Q: A phenylalanine sits on a strand of this target, a MarR family transcriptional regulator from Thermoplasmatales, at the site facing a 94-residue minibinder.

The target sequence is: MQAHMVSMMLEQREMPPSAKLVLRVLRELKIATVKRLEEETGLSRRTLMYAIKVLKEAGLIETQICLTDTRKRFYCIRLGSPET

The starting binder is: PSPMEIWEDRIRDEIMDIMIDMYNEAMRAVSKARSKREARRAIIRHLRQGIRKLLRIRRRVRDNAKLRRDVLAGIAWITRKALEVMRRVAAMPQ

Predicted complex (target, then binder):
């Protein structure tokens, strides 16, 4: 119930096509870097970073820092997001 | 950026690629497995491959303390993820 309602609300929002593409790719990859997302989406770095920003502000994805260089980040779907 | 910084950046990208490839490939193999035994074997295979690749990087960075820490963090991360995927397999119906 809750996840279905949130999914419907998000689809009613005007999300850029690039953000929708990134979200779809993350559902398939489970976890990815910016470099891997560039490869999979074909988006320019600039467009990809904007899409990531939109998704983070919408609460749909989250980041992990695992290495000593904090600029190197993984992106994944936030637990409890409406779509699988 | 200096040549050293470019090289360090490339090494970190290699480490991260190994990490995400291990997890994603293990998850994909589990989704296609026909049994729990097949799934567990696939997880172990991908973990061993990831560790082997990371140990090769360790030799290339033995004089760089931060990159050595990054390799160890990578090994720890993929080991933890393999255990996570093993728990998911254990919860699956036979």
């Amino acid at each position: 119930m809750q996840a279905h309602m949130v999914s419907m609300m998000l689809e009613q929002r005007e999300m850029p096509p690039s953000a929708k593409l990134v979200l779809r790719v993350l559902r398939e990859l489970k976890i990815a870097t910016v470099k891997r997302l560039e490869e999979e989406t074909g988006l320019s770095r600039r467009t990809l970073m904007y899409a990531i920003k939109v998704l983070k502000e919408a609460g749909l994805i989250e980041t992990q820092i695992c290495l000593t260089d904090t600029r190197k980040r993984f992106y994944c779907i936030r637990l409890g997001s409406p779509e699988t | 950026p200096s040549p050293m910084e470019i090289w360090e950046d490339r090494i970190r990208d290699e480490i991260m690629d190994i990490m995400i490839d291990m997890y994603n490939e293990a998850m994909r193999a589990v989704s296609k497995a026909r049994s729990k035994r097949e799934a567990r074997r696939a997880i172990i295979r991908h973990l061993r491959q990831g560790i082997r690749k990371l140990l090769r990087i360790r030799r290339r960075v033995r004089d760089n303390a931060k990159l050595r820490r990054d390799v160890l963090a990578g090994i720890a991360w993929i080991t933890r993820k393999a255990l996570e995927v093993m728990r998911r397999v254990a919860a699956m119906p036979q």

What surrounds that ring?

A: The target's Phe74 forms a nonpolar patch with Ile31 and Cys66, beside a loop carrying Leu67, Thr68 and the charged Asp69, Arg71 and Lys72. The binder meets this surface with helices 1 and 3. All structures and changes in binding here are computed, not measured. Each trial mutates the best binder so far, called the baseline.

Q: Trial 1 is D9R/D13H. In helix 1, Asp9 and Asp13 both form salt bridges with the target's Lys72, though Asp9 also lies near its like-charged Asp69. What happens?

A: Predicted affinity decreases sharply, and no reliable bound arrangement emerges. Removing both carboxylates probably leaves Lys72 without a charge partner, but neither mutation is tested alone.

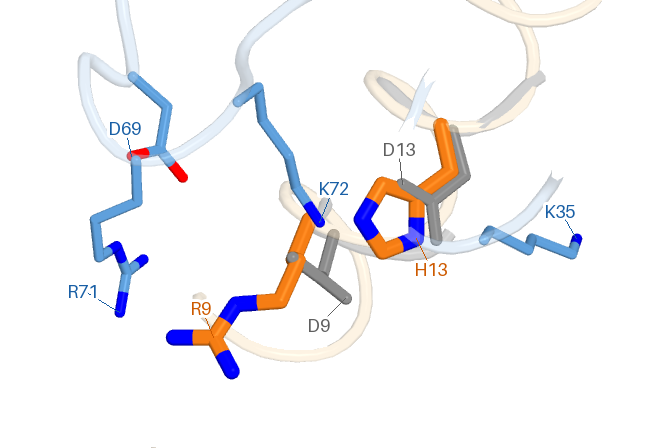
D9R/D13H is overlaid on the baseline pose near target Asp69, Arg71 and Lys72, with old side chains gray, new ones orange and target residues blue. Here and below, any dashes link polar atoms that lie close in one sampled model; the discussion ignores those that don't recur across predictions.

Q: Trial 2 is I20A/W77Q. Ile20 in helix 1 touches target Ile31, Arg36 and Phe74, while Trp77 in helix 3 rests against Ile31, Cys66 and Phe74.

A: Predicted affinity increases, and both mutations enter the baseline. Ala20 keeps the Phe74 contact, and Gln77 keeps Cys66. The binder's Met27 now reaches target Lys30, its Lys81 hydrogen-bonds to Gln64, and its Asn24 trades a backbone partner, Leu29 for Lys30, while its Asp17 loses a salt bridge to Arg36. Smaller side chains may let the helices settle differently, though the credit belongs to the pair.

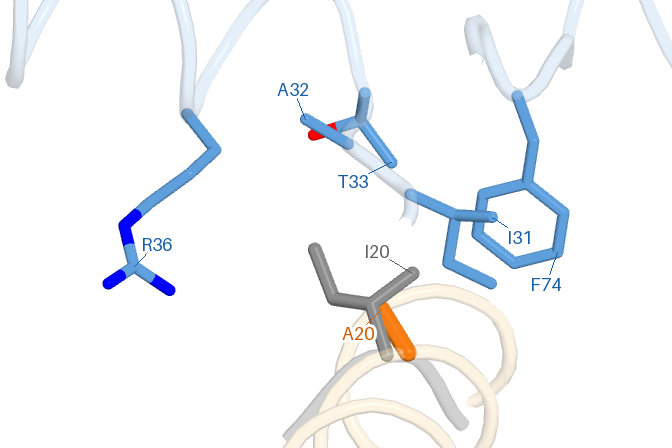
I20A is shown with target Ile31, Arg36 and Phe74.

Q: What about trial 3, R12Q? Arg12 in helix 1 lies along the target's Leu67, Asp69 and Lys72 and hydrogen-bonds to Thr68.

A: There is a large decrease in predicted affinity. Gln12 keeps only the Thr68 bond, and the binder's Ile15 and Met16 lose touch with target Leu67. New contacts, including a salt bridge from binder Asp13 to target Lys35, do not compensate. Arginine's long, positive side chain may help seat the helix against the loop.

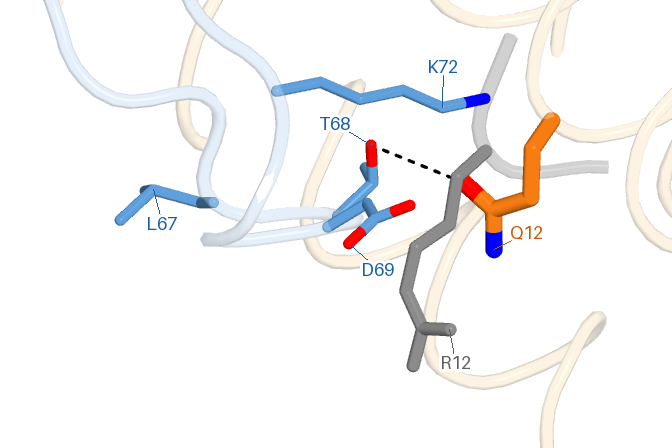
R12Q appears beside target Leu67, Thr68, Asp69 and Lys72.

Q: Trial 4 is A20Q, replacing the methyl group that meets the target's Phe74.

A: Predicted affinity decreases steeply, leaving the binder's placement uncertain. A longer, polar side chain probably fits poorly against the aromatic ring, where its amide could lack hydrogen-bond partners.

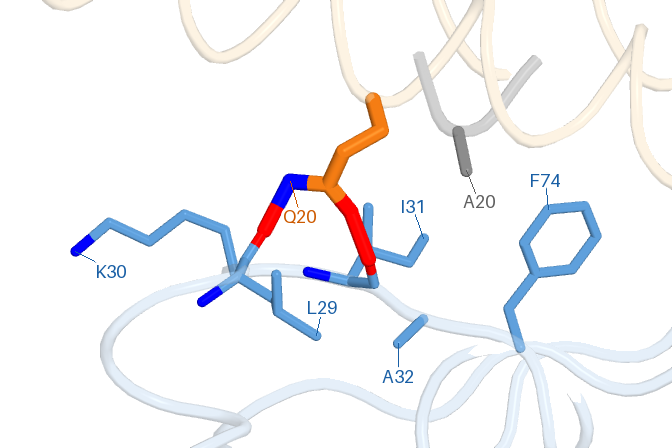
A20Q is drawn with target Ile31, Ala32 and Phe74.

Q: In trial 5, D17P changes a helix 1 residue that only grazes target Thr33 and Lys35. How does it fare?

A: It brings a large decrease in predicted affinity, with no dependable model of the complex. The likely cause is the backbone: proline cannot donate a helical hydrogen bond and may distort the helix carrying much of the interface.

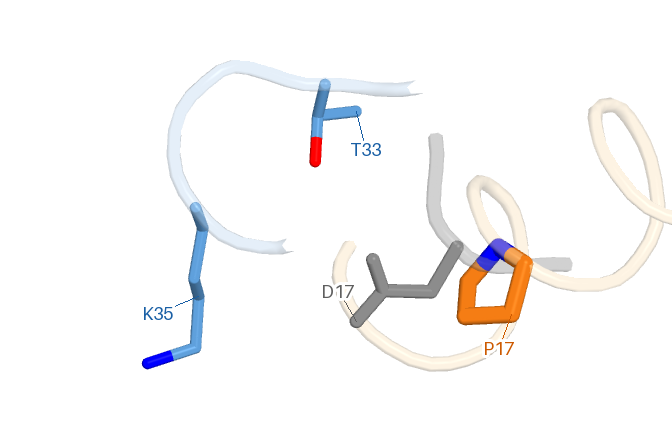
D17P is shown near target Thr33 and Lys35.

Q: Trial 6, D17Y/A20K, changes that same lightly engaged aspartate and the alanine against target Phe74.

A: Predicted affinity decreases greatly, and the new contacts cannot be assigned. Lysine may be too long and polar beside the ring, as glutamine seems to be, although the tyrosine could also contribute.

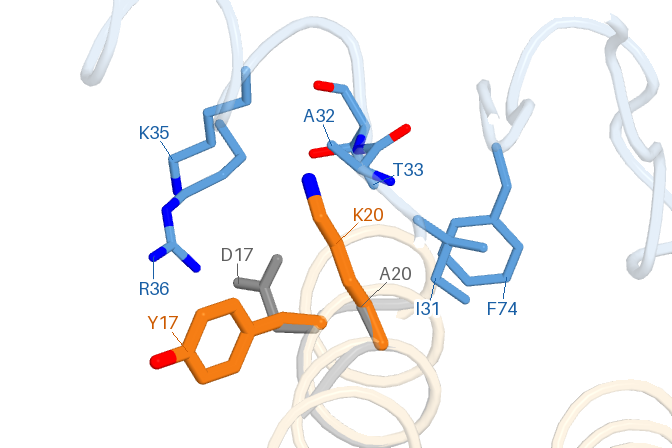
D17Y/A20K is overlaid on the baseline pose near target Thr33, Lys35, Arg36 and Phe74.

Q: And trial 7, M27F/K66E? Met27 in helix 1 leans on target Lys30, and Lys66 in helix 3 just brushes target Thr68.

A: The pair decreases predicted affinity sharply and yields no trustworthy pose. A rigid ring might not follow Lys30 as flexible methionine does, or the new glutamate might be unwelcome near the loop bearing target Asp69.

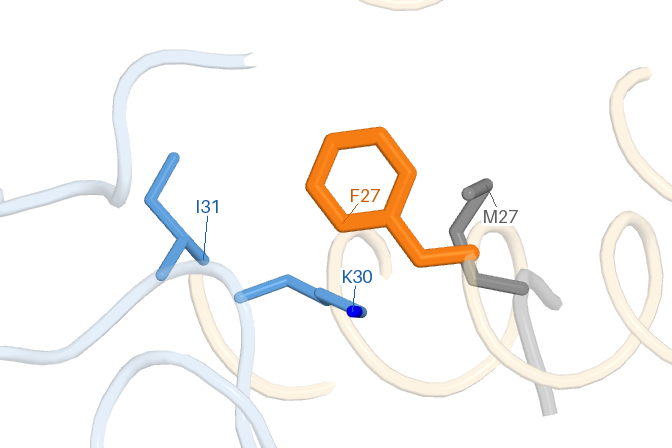
M27F appears with target Lys30 and Ile31.

Q: Trial 8 is M19R/D70I. Met19 in helix 1 contacts target Cys66 and Phe74. Asp70 in helix 3 touches target Leu67 and Thr68, hydrogen-bonding to the threonine's side chain and backbone.

A: A steep decrease in predicted affinity follows, and the binding geometry is unresolved. Both changes are plausible causes, since arginine brings charge to a nonpolar patch and isoleucine's side chain cannot form hydrogen bonds.

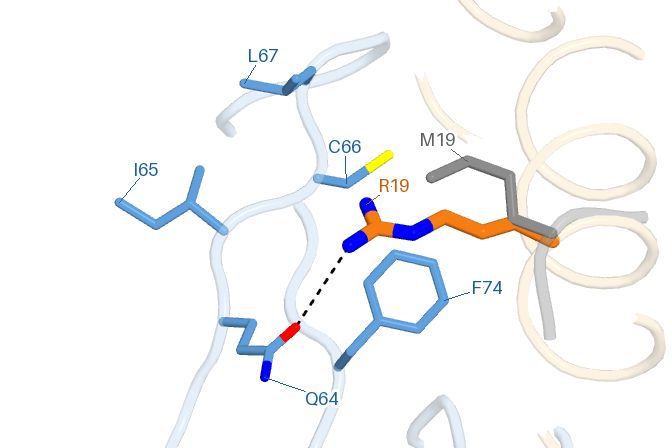
M19R is shown with target Cys66, Leu67 and Phe74.

Q: What does A20R/D21G do in trial 9? In helix 1, Ala20 meets target Phe74, and Asp21 hardly reaches target Arg36.

A: Predicted affinity decreases by a wide margin, without a convincing complex. Arginine fits the pattern of long polar residues faring poorly at position 20, and glycine may also loosen the helix.

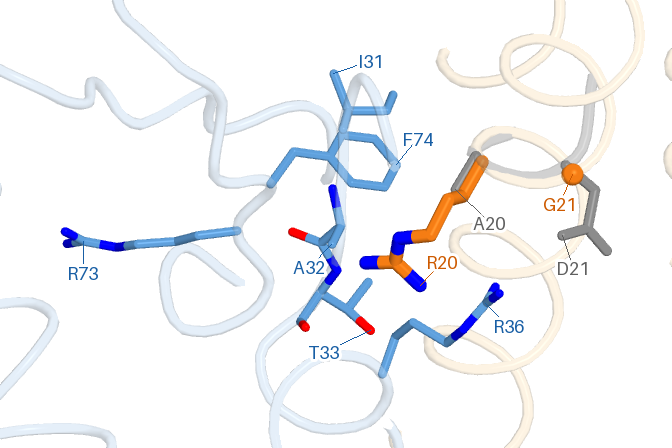
A20R/D21G is overlaid on the baseline pose near target Ile31, Arg36 and Phe74.

Q: Trial 10 is M19L, at the methionine lying against target Cys66 and Phe74.

A: This mutation increases predicted affinity and joins the baseline. Leu19 keeps both partners. The binder's Ala73 gains contact with target Leu67, and its Arg12 forms a salt bridge with Asp69 while nearing the like-charged Arg71. Leucine is still nonpolar but less flexible, so it may fit the patch more snugly.

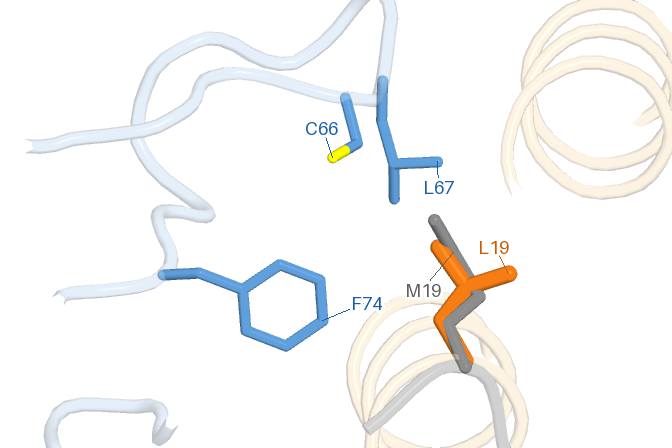
M19L is drawn beside target Cys66, Leu67 and Phe74.

Q: Trial 11 is L19F/D70R. Leu19 sits on target Cys66 and Phe74, while Asp70 touches target Leu67 and hydrogen-bonds to Thr68.

A: Predicted affinity decreases sharply, and the binder cannot be placed reliably. Phenylalanine may crowd the patch, and arginine cannot accept hydrogen bonds as aspartate does. Either could be responsible.

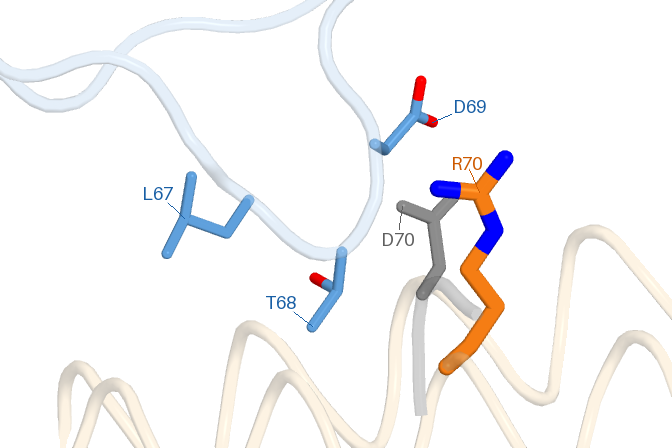
D70R is shown with target Leu67, Thr68 and Asp69.

Q: How about R12Y/L19F in trial 12? It changes that same leucine and Arg12, which contacts target Leu67 and Lys72 and pairs with Asp69.

A: Again the decrease in predicted affinity is large, with no clear docking geometry. L19F is common to this trial and the previous one, but losing Arg12 is already costly in R12Q, so the phenylalanine cannot be singled out.

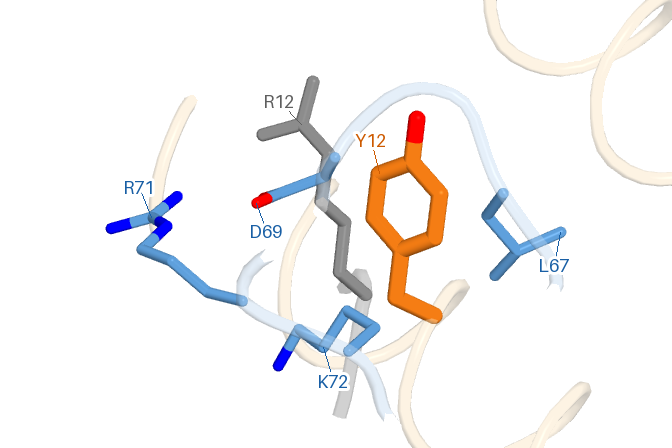
R12Y appears among target Leu67, Asp69, Arg71 and Lys72.

Q: Trial 13 is D9E/I15L, both in helix 1. Asp9 pairs with target Lys72 near Asp69, and Ile15 touches target Leu67.

A: Predicted affinity decreases greatly. Yet Glu9 and Leu15 keep the same partners, so the contacts do not explain the result.

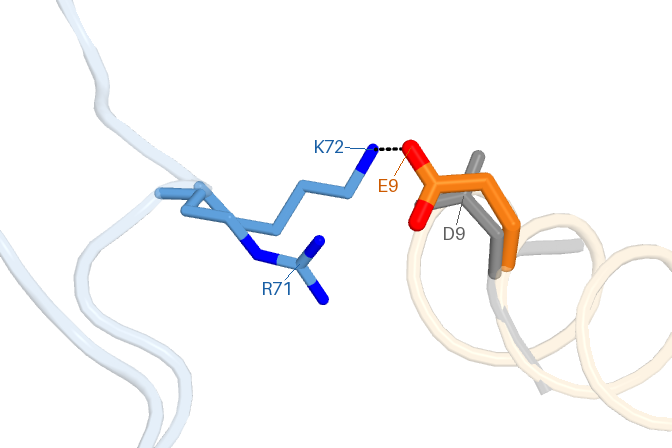
D9E is drawn with target Arg71 and Lys72.

Q: Trial 14 is M16Y/D70F. Met16 in helix 1 nestles among target Thr33, Leu67, Lys72, Arg73 and Phe74, and Asp70 bonds to target Thr68 beside Leu67.

A: The result is a steep decrease in predicted affinity and no credible pose. Tyrosine may be too bulky for methionine's niche, while phenylalanine removes the carboxylate facing Thr68. Their effects cannot be separated.

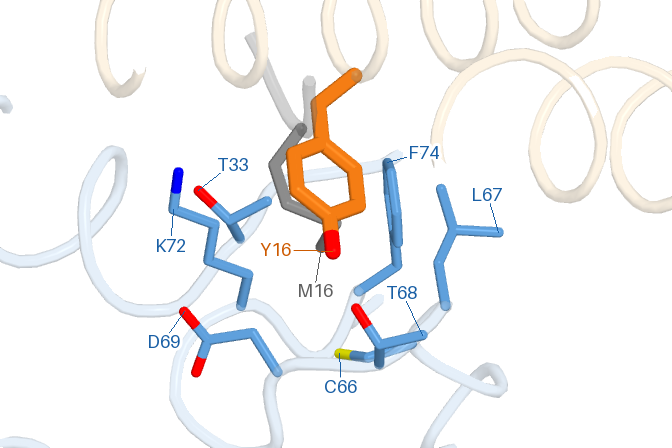
M16Y is shown among target Thr33, Leu67, Lys72 and Phe74.

Q: What comes of trial 15, K81F/E84Q in helix 3? Lys81 lies across target Ile31 and Phe74 and hydrogen-bonds to Gln64, whereas Glu84 has no consistent partner.

A: Predicted affinity increases, so both are carried forward. Phe81 covers Ile31 and Phe74, and Gln84 takes over the Gln64 bond. The pair plausibly divides lysine's work between a nonpolar ring and a polar amide, though neither is tested alone. Elsewhere, binder Ile15, Met16 and Gln77 gain contacts with target Thr68, Cys66 and the Ile65 backbone, respectively. Binder Asp9 and Arg12 lose their salt bridges to Lys72 and Asp69, and Arg12 leaves target Leu67.

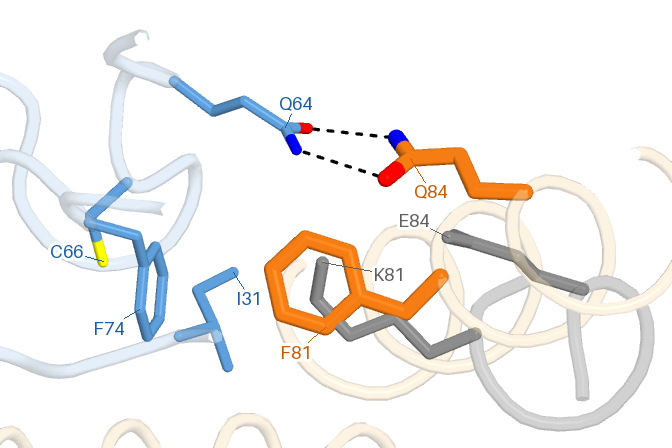
K81F/E84Q appears with target Ile31, Gln64, Cys66 and Phe74.

Q: Trial 16 is R12E. Arg12 now rests on target Thr68 and Asp69, near the positive Arg71.

A: Predicted affinity decreases sharply. Glu12 touches target Leu67 and Lys72 but puts negative charge near Asp69, and the contacts just gained by binder Ile15, Met16 and Gln77 disappear. Repulsion may contribute, but neutral glutamine also fares poorly here, suggesting that arginine's reach or positive charge matters in itself.

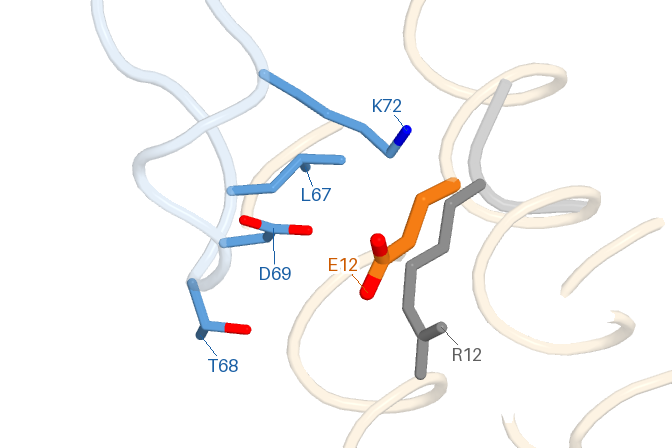
R12E is shown beside target Leu67, Thr68, Asp69 and Lys72.

Q: And R88V in trial 17? Arg88 in helix 3 lies against target Leu79.

A: Predicted affinity is about unchanged, and the baseline keeps arginine. Val88 only skims Leu79, which suggests this contact contributes little.

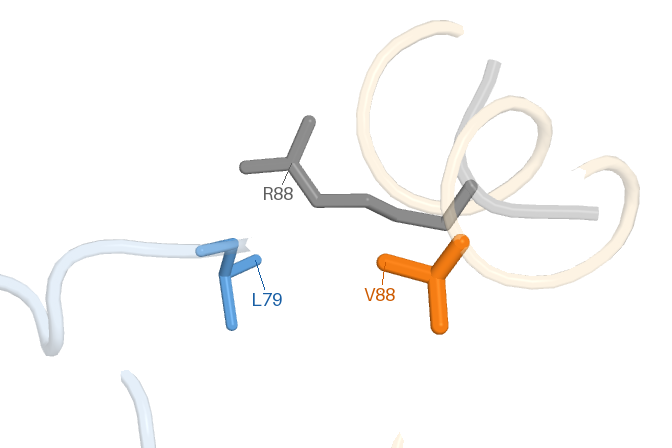
R88V is drawn with target Leu79.

Q: Which design is best overall?

A: The one carrying M19L/I20A/W77Q/K81F/E84Q, whose predicted affinity increases greatly over the start and whose interface is modelled with confidence.

Its sequence is: PSPMEIWEDRIRDEIMDILADMYNEAMRAVSKARSKREARRAIIRHLRQGIRKLLRIRRRVRDNAKLRRDVLAGIAQITRFALQVMRRVAAMPQ

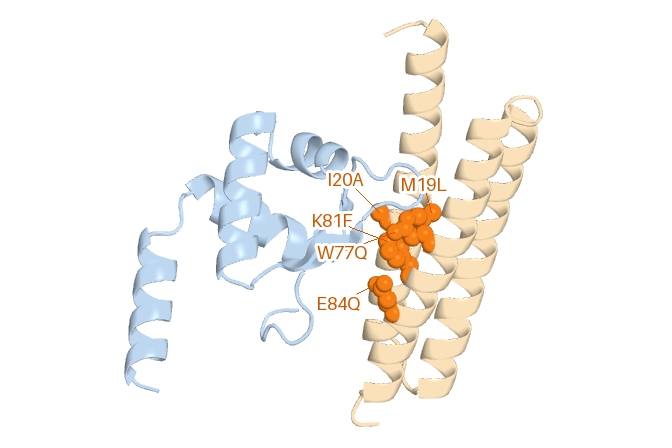
The whole final complex shows the target in pale blue, the binder in pale orange and side chains that differ from the start as orange spheres.

Q: So what does this target want from a binder?

A: The predictions favor nonpolar side chains of well-matched size around the target's Phe74: methionine at binder position 16, leucine at 19 and phenylalanine at 81, with a small alanine at 20. Alongside, binder Tyr23 and Met27 cover the target's Lys30 and Ile31 region, and binder Asn24 bonds to its backbone.

Polar partners line the target's stretch from Gln64 to Lys72. The binder's Gln84 bonds to Gln64, its Gln77 bonds to the Ile65 and Leu67 backbone, and its Asp70 meets Thr68. Arginine is favored at binder position 12, with aspartates at 9 and 13 pairing with target Arg71 and Lys72.

Single mutations argue against glutamine or glutamate at 12, proline at 17 and a long polar residue at 20. Less certainly, because the evidence comes from pairs, the predictions disfavor aromatic rings at 16, 19 or 27, charge at 19, and replacing the aspartates at 9, 13 or 70.